# A minibinder on the helical face of a sensor histidine kinase

The surface covered in this study belonged to a sensor histidine kinase from Actinomycetes. It was largely helical, with leucine and valine side chains set among arginines, glutamates and small polar residues, and it extended into nearby loops.

Target sequence, possibly a single domain of the kinase: VDLVDETIAEVRATVRKLRNTDPADSADLHDSIRAEVRTAGELLGFAPRLHVAGDLANVPRKHADDARAALREALSNVVRHSGATNVQIDVRRDEKHLLLRVADNGCGIPSGVTQRGLRHLAERAKSASGDFRVVSSPNGTTLTWSVPV

Starting minibinder, 64 residues long: SFDEEDLEAIIRNARRRVESLPNPEDYQRWKDLVLRFFGGNLSPEAKERFEEAAEEIIAEKLAQ

Folding the sequences together gives this model.
């Protein structure tokens, strides 16, 4: 068992070297998004719909890190808010912006719930000259996050 | 890091999900997935509380 775990780690390291890519700073953003969405689907009990438009390769590490944090927080909220039967995730990269939209058809964020993670994302987006919005109602929640790139 | 309301939401979702899982083998896998997904945001005390609550939920389900 311990030997198998070590072997798996060695295989992953070898594959990374053979690809000759930097997993933290290059095409990994798209893969990270897919992995996060898959994990959320397992937690939700259904597969979210994921649409990616534009090329996510070569997104600067800071923007990629911010996007991953925003996605994780958005998915975290979806998973914690039971009742959703559908989740749509849109990621778009164009010449000037990286945009993330996460929408669910659940019951919305309960009133009185403290949303520290959402406030932190809003502060980070503002400091990066980006935008952050959350619209919540009994019919669902939509989170939109963007930063210039 | 998550506060008390976040932990309560996670536990509430755990109860709902375990009730919907058809195979007992899936209960432990799901619990482990929650810990991996949320664990960076949970204090050691919060993790312990989640594990205790999850084990109670699983035991209740298995007793059915």
């Amino acid at each position: 068992v311990d030997l198998v775990d070590e072997t798996i780690a060695e295989v992953r390291a070898t594959v990374r070297k053979l690809r000759n890519t930097d997993p933290a700073d290059s095409a990994d953003l798209h893969d990270s998004i897919r992995a996060e969405v898959r994990t959320a689907g397992e937690l939700l009990g259904f597969a979210p719909r994921l649409h990616v438009a534009g090329d996510l390769a070569n997104v600067p590490r800071k923007h990629a890190d911010d996007a991953r944090a925003a996605l994780r927080e958005a998915l975290s909220n979806v998973v914690r808010h039971s009742g959703a039967t559908n989740v749509q995730i849109d990621v778009r990269r164009d010449e000037k912006h990286l945009l993330l939209r996460v929408a669910d058809n659940g019951c919305g964020i309960p009133s009185g719930v403290t949303q520290r993670g959402l406030r932190h994302l809003a502060e980070r987006a503002k400091s990066a000259s980006g935008d952050f919005r959350v619209v919540s109602s009994p019919n669902g929640t939509t989170l939109t996050w963007s930063v210039p790139v | 890091s998550f506060d008390e309301e976040d932990l309560e939401a996670i536990i509430r979702n755990a109860r709902r999900r375990v009730e919907s899982l058809p195979n007992p083998e899936d209960y432990q896998r799901w619990k482990d997935l929650v810990l991996r997904f949320f664990g960076g945001n949970l204090s050691p005390e919060a993790k312990e509380r989640f594990e205790e609550a999850a084990e109670e939920i699983i035991a209740e389900k298995l007793a059915q």

All structures and effects described here came from computation, and none was measured in the laboratory.

In the starting model, the binder's first helix ran from target Arg80 to the backbone around target Glu42. Its second helix lay across target Thr39, Leu43 and the stretch from Arg72 to Arg80. Each mutant was made from, and compared with, the best design so far, called the current lead.

## p.Ala9Trp

Binder Ala9, in the first helix, rested against target Arg80 and was replaced by tryptophan. According to the model, p.Ala9Trp likely diminished binding. The mutant could not be placed reliably on the target, perhaps because the indole ring needed more room than the site offered.

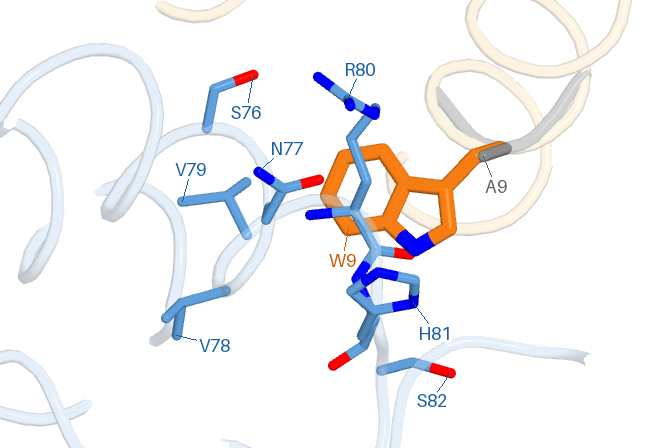
The p.Ala9Trp mutant laid onto the earlier pose near target Val79, Arg80 and His81, with the old side chain gray, the new one orange and target residues blue. Throughout, dashed lines are the polar contacts of just the one model drawn; the discussion ignores those that don't recur across predictions.

## p.Phe37Ala

Binder Phe37, in the second helix, touched target Thr39, Leu43, Arg72, Leu75 and Ser76, and its backbone hydrogen-bonded to Arg72. Against the target, the p.Phe37Ala form was predicted to perform worse than the current lead. No dependable arrangement emerged. A methyl group probably could not span the surface that the ring had covered.

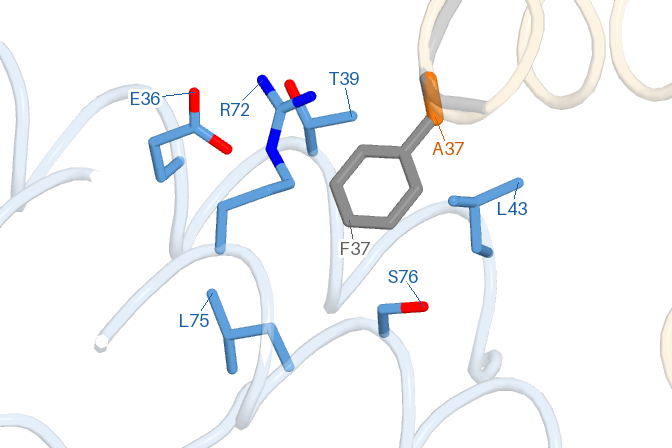
The p.Phe37Ala mutant laid onto the earlier pose beside target Thr39, Leu43, Arg72, Leu75 and Ser76.

## p.Phe38Thr

The neighbouring binder residue, Phe38, lay against target Ser76, Val79 and Arg80. The binder carrying p.Phe38Thr was expected to underperform the current lead. Its position on the target was uncertain, and small, polar threonine presumably made a poor substitute for a broad nonpolar ring.

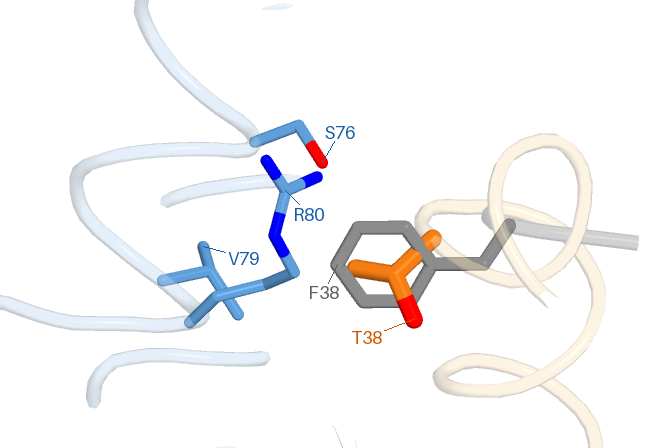
The p.Phe38Thr site with target Ser76, Val79 and Arg80.

## p.Leu62Lys

Binder Leu62, in the third helix, had no lasting contact with the target. Against the current lead, p.Leu62Lys tied on predicted binding and was not kept. Lysine also stayed clear of the target, which probably explained why the added charge mattered little.

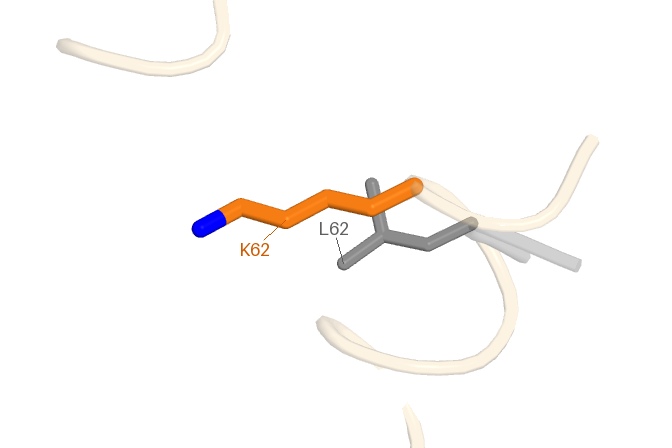
The p.Leu62Lys site, with no target residue near enough to be drawn.

## p.Asp3Tyr

Binder Asp3, in the opening loop, formed a salt bridge with target Arg116. By the model's account, p.Asp3Tyr likely weakened binding. The mutant complex was too uncertain to interpret, although neutral tyrosine could not have preserved the charge pairing, a plausible cause of the loss.

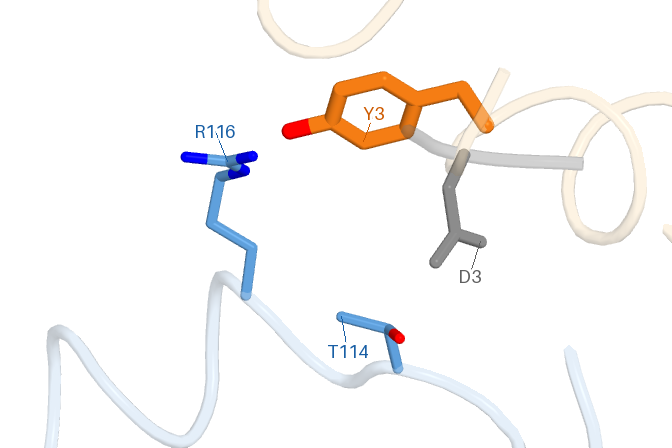
The p.Asp3Tyr site with target Thr114 and Arg116.

## p.Ala9Gly

Binder Ala9, whose methyl group lay beside target Arg80, was next changed to glycine. The p.Ala9Gly form was predicted to perform better than the current lead, and took its place.

Gly9 only grazed Arg80. Elsewhere, binder Glu5 met target Val113, and binder Arg16 gained a hydrogen bond to the backbone of target Leu44. Together with the tryptophan result, this suggested that less bulk here let the helix settle more favorably, despite glycine's usual cost to helix stability.

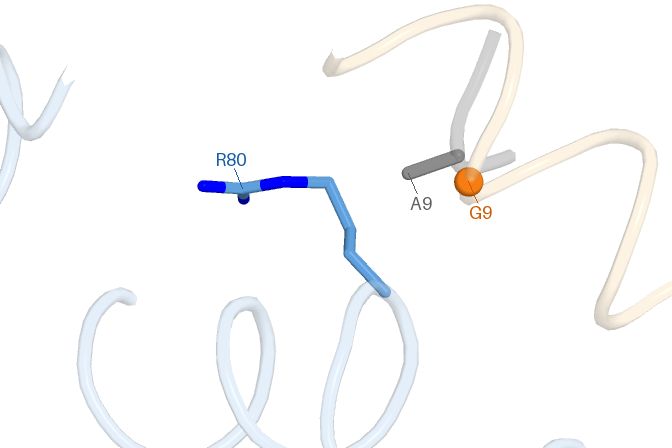
The p.Ala9Gly site with target Arg80.

## p.Arg17Ser

Binder Arg17, in the first helix, hydrogen-bonded to the backbone of target Glu42 and lay along Leu43, Leu44 and Gly45. The binder carrying p.Arg17Ser fell far short of the current lead in computed binding. The model found no trustworthy placement for it. Serine was probably too short to supply either the hydrogen bond or the packing.

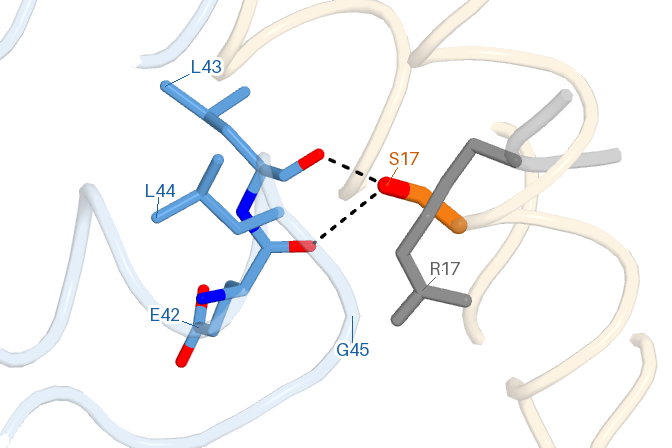
The p.Arg17Ser site with target Glu42, Leu43, Leu44 and Gly45.

## p.Leu33Pro

Binder Leu33, in the second helix, pressed against target Thr39, Glu42 and Leu43. Against the current lead, p.Leu33Pro lost on predicted binding.

Proline still touched Glu42 and Leu43 but no longer reached Thr39. New contacts elsewhere, including a salt bridge from binder Arg36 to target Glu42, did not compensate. Lacking an amide hydrogen, proline may also have strained the helix.

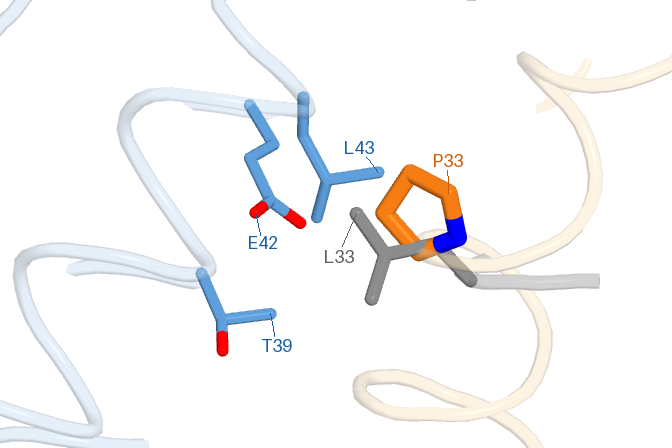
The p.Leu33Pro site with target Thr39, Glu42 and Leu43.

## p.Phe37Tyr

In the current lead, binder Phe37 contacted target Thr39, Leu43, Arg72 and Ser76, with its backbone hydrogen-bonded to Arg72. The model indicated that p.Phe37Tyr likely enhanced binding, and the mutation was carried forward with Gly9.

Tyrosine preserved these contacts, while binder Asp6 came to rest on target His81. The ring apparently supplied the packing that alanine could not, and its hydroxyl may have suited the polar surroundings. No new hydrogen bond accounted for the gain, however.

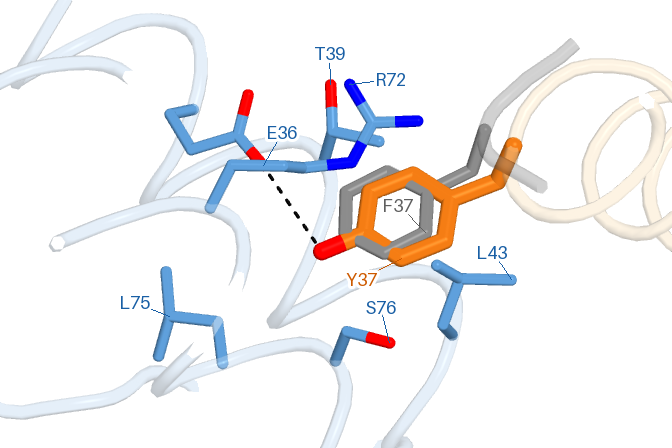
The p.Phe37Tyr site with target Glu36, Thr39, Leu43, Arg72, Leu75 and Ser76.

## p.Val34Tyr

Binder Val34, in the second helix, touched target Leu43. The p.Val34Tyr form performed on a par with the current lead in the calculations and was not retained.

Tyrosine kept the contact and added a hydrogen bond to the Leu43 backbone. Meanwhile, binder Asn13 lost its own bond to that backbone while gaining contact with target Val79, and binder Arg17 lost its packing against Leu43. These changes seemed to cancel.

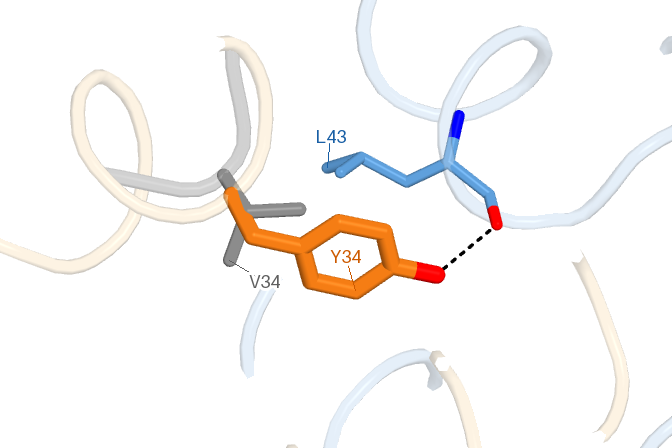
The p.Val34Tyr site with target Leu43.

## p.Phe38Leu

Binder Phe38, still covering target Ser76, Val79 and Arg80, was changed to leucine. The binder carrying p.Phe38Leu was predicted to underperform the current lead by a wide margin, and its bound geometry was unresolved. As both leucine and threonine fared worse, the site probably needed the size and flat face of a ring, which can stack against arginine.

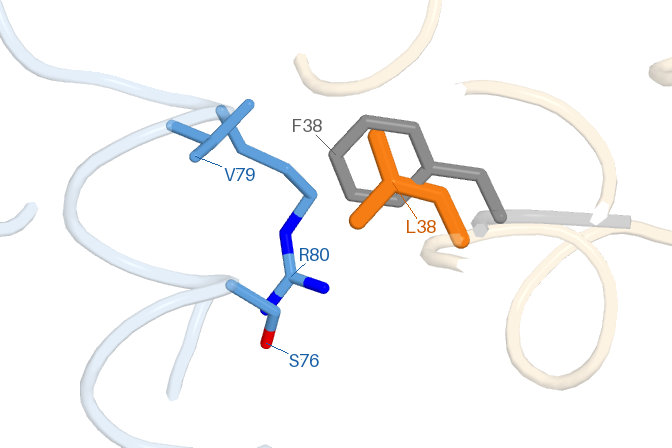
The p.Phe38Leu site with target Ser76, Val79 and Arg80.

## p.Arg17Asn

Binder Arg17 still reached the backbone of target Glu42 and lay across Leu43 to Gly45. Against the current lead, p.Arg17Asn lost on modelled binding. Asparagine hydrogen-bonded to the backbone of target Leu43 but reproduced none of the packing. As with serine, a short polar group seemed unable to replace arginine's reach.

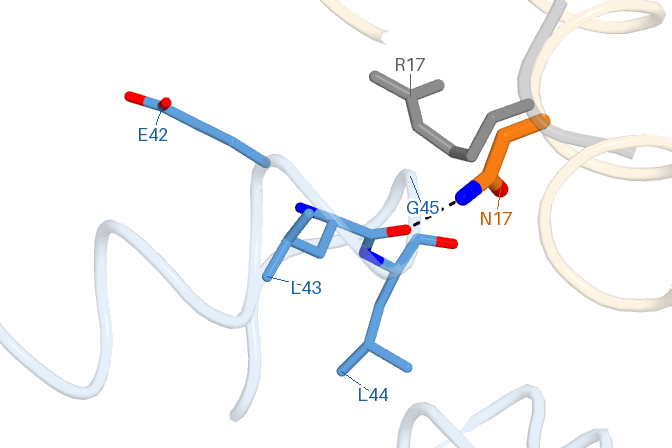
The p.Arg17Asn site with target Glu42, Leu43, Leu44 and Gly45.

## p.Trp30Phe

Binder Trp30, in the second helix, by now only brushed target Glu42 and Leu43. According to the model, p.Trp30Phe likely enhanced binding greatly, and this mutant became the current lead.

Phenylalanine settled against Leu43, while packing was lost between binder Asp6 and target His81 and between binder Val34 and target Leu43. The smaller, wholly nonpolar ring may have fitted the leucine more closely than the indole could.

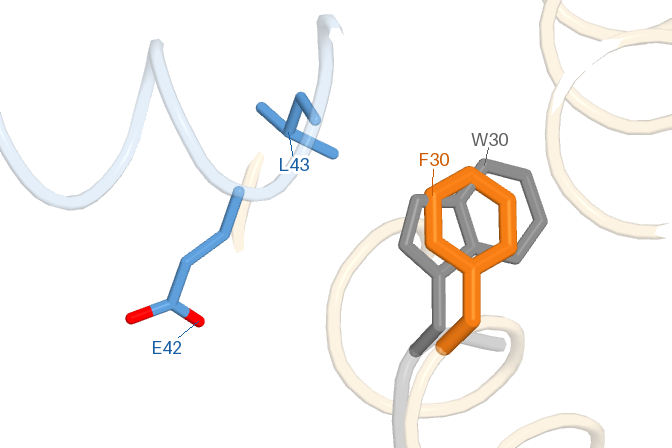
The p.Trp30Phe site with target Glu42 and Leu43.

## p.Gln28Glu

Binder Gln28 sat in the second helix without any persistent target contact. The p.Gln28Glu form was predicted to perform about as well as the current lead and was set aside. Glutamate likewise found no partner on the target, so its charge was probably too remote to matter.

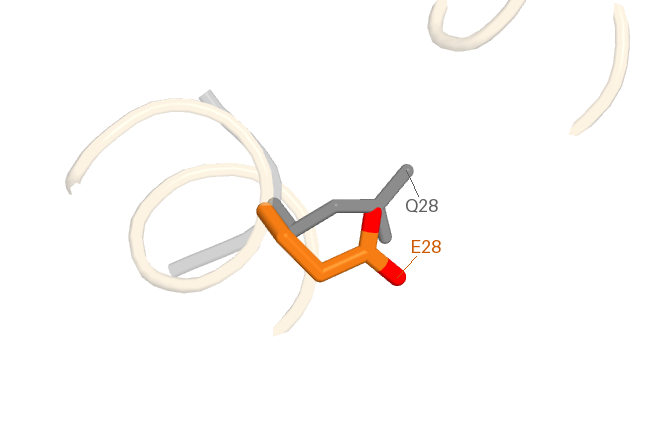
The p.Gln28Glu site, with no target residue close enough to appear.

## p.Glu5Met

Binder Glu5, early in the first helix, made only glancing contact with target His81 and Val113. The binder carrying p.Glu5Met roughly matched the current lead in computed binding and was not adopted. Methionine lay against target Pro110 and Val113, but this nonpolar contact at the rim apparently added little.

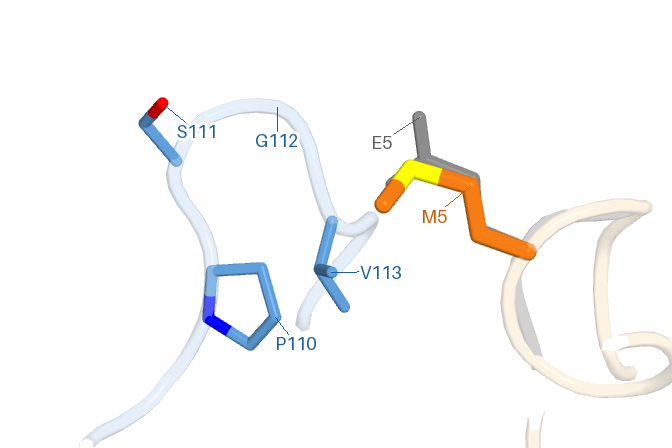
The p.Glu5Met site with target Pro110, Ser111, Gly112 and Val113.

## p.Val34Gly

With Phe30 in place, binder Val34 scarcely reached target Leu43. Against the current lead, p.Val34Gly tied on predicted binding, leaving the lead unchanged. Glycine remained marginal to Leu43, while binder Asn13 gained contact with target Val79 and binder Phe38 lost it with target Ser76. Since tyrosine had also been tolerated, position 34 probably contributed little.

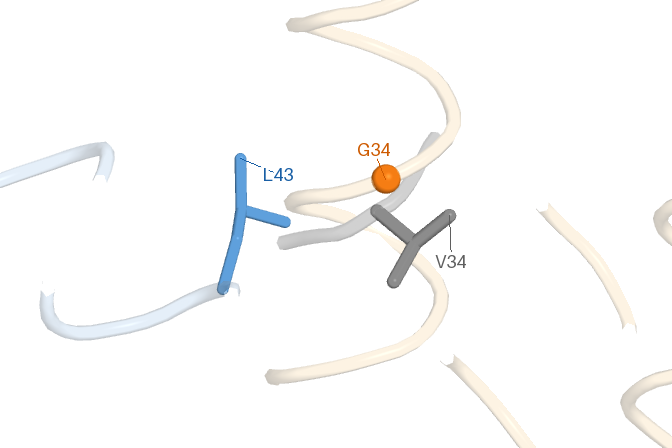
The p.Val34Gly site with target Leu43.

## The resulting design

The best design combined p.Ala9Gly, p.Trp30Phe and p.Phe37Tyr. Its predicted binding was far better than that of the starting minibinder, and its interface was modelled with confidence.

Final sequence: SFDEEDLEGIIRNARRRVESLPNPEDYQRFKDLVLRYFGGNLSPEAKERFEEAAEEIIAEKLAQ

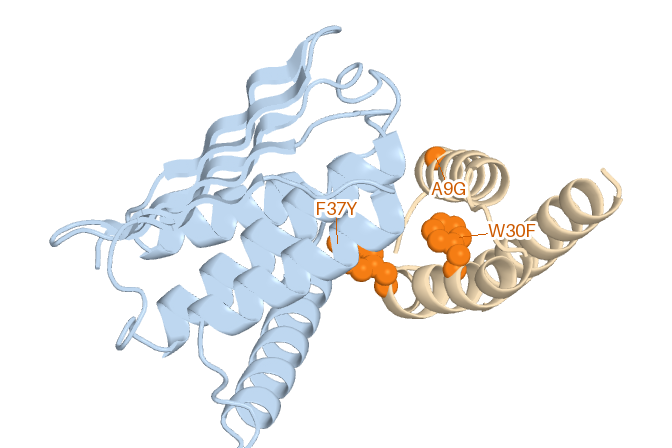
The whole final complex, with the target pale blue, the binder pale orange and the changes at binder positions 9, 30 and 37 as orange spheres.

## What this target asked of a binder

The predictions favored a second helix with nonpolar side chains gathered around target Leu43: phenylalanine over tryptophan at position 30, leucine at 33, and an aromatic ring at 37, where tyrosine did best. Alongside these, binder Phe38 covered target Ser76, Val79 and Arg80.

On the first helix, they favored minimal bulk at position 9 and a long arginine at 17 to reach the target backbone. Aspartate was preferred to tyrosine at loop position 3. Binder Phe2, Asp6 and Ile10 surrounded target Arg80, and binder Asn13 and Arg16 hydrogen-bonded to the target backbone, although these positions were never varied.

The changes to avoid, by these predictions, were removing the ring at 37 or 38, shortening Arg17, crowding position 9 and putting proline at 33. The substitutions tried at binder positions 5, 28, 34 and 62 made little computed difference, even when they added contacts.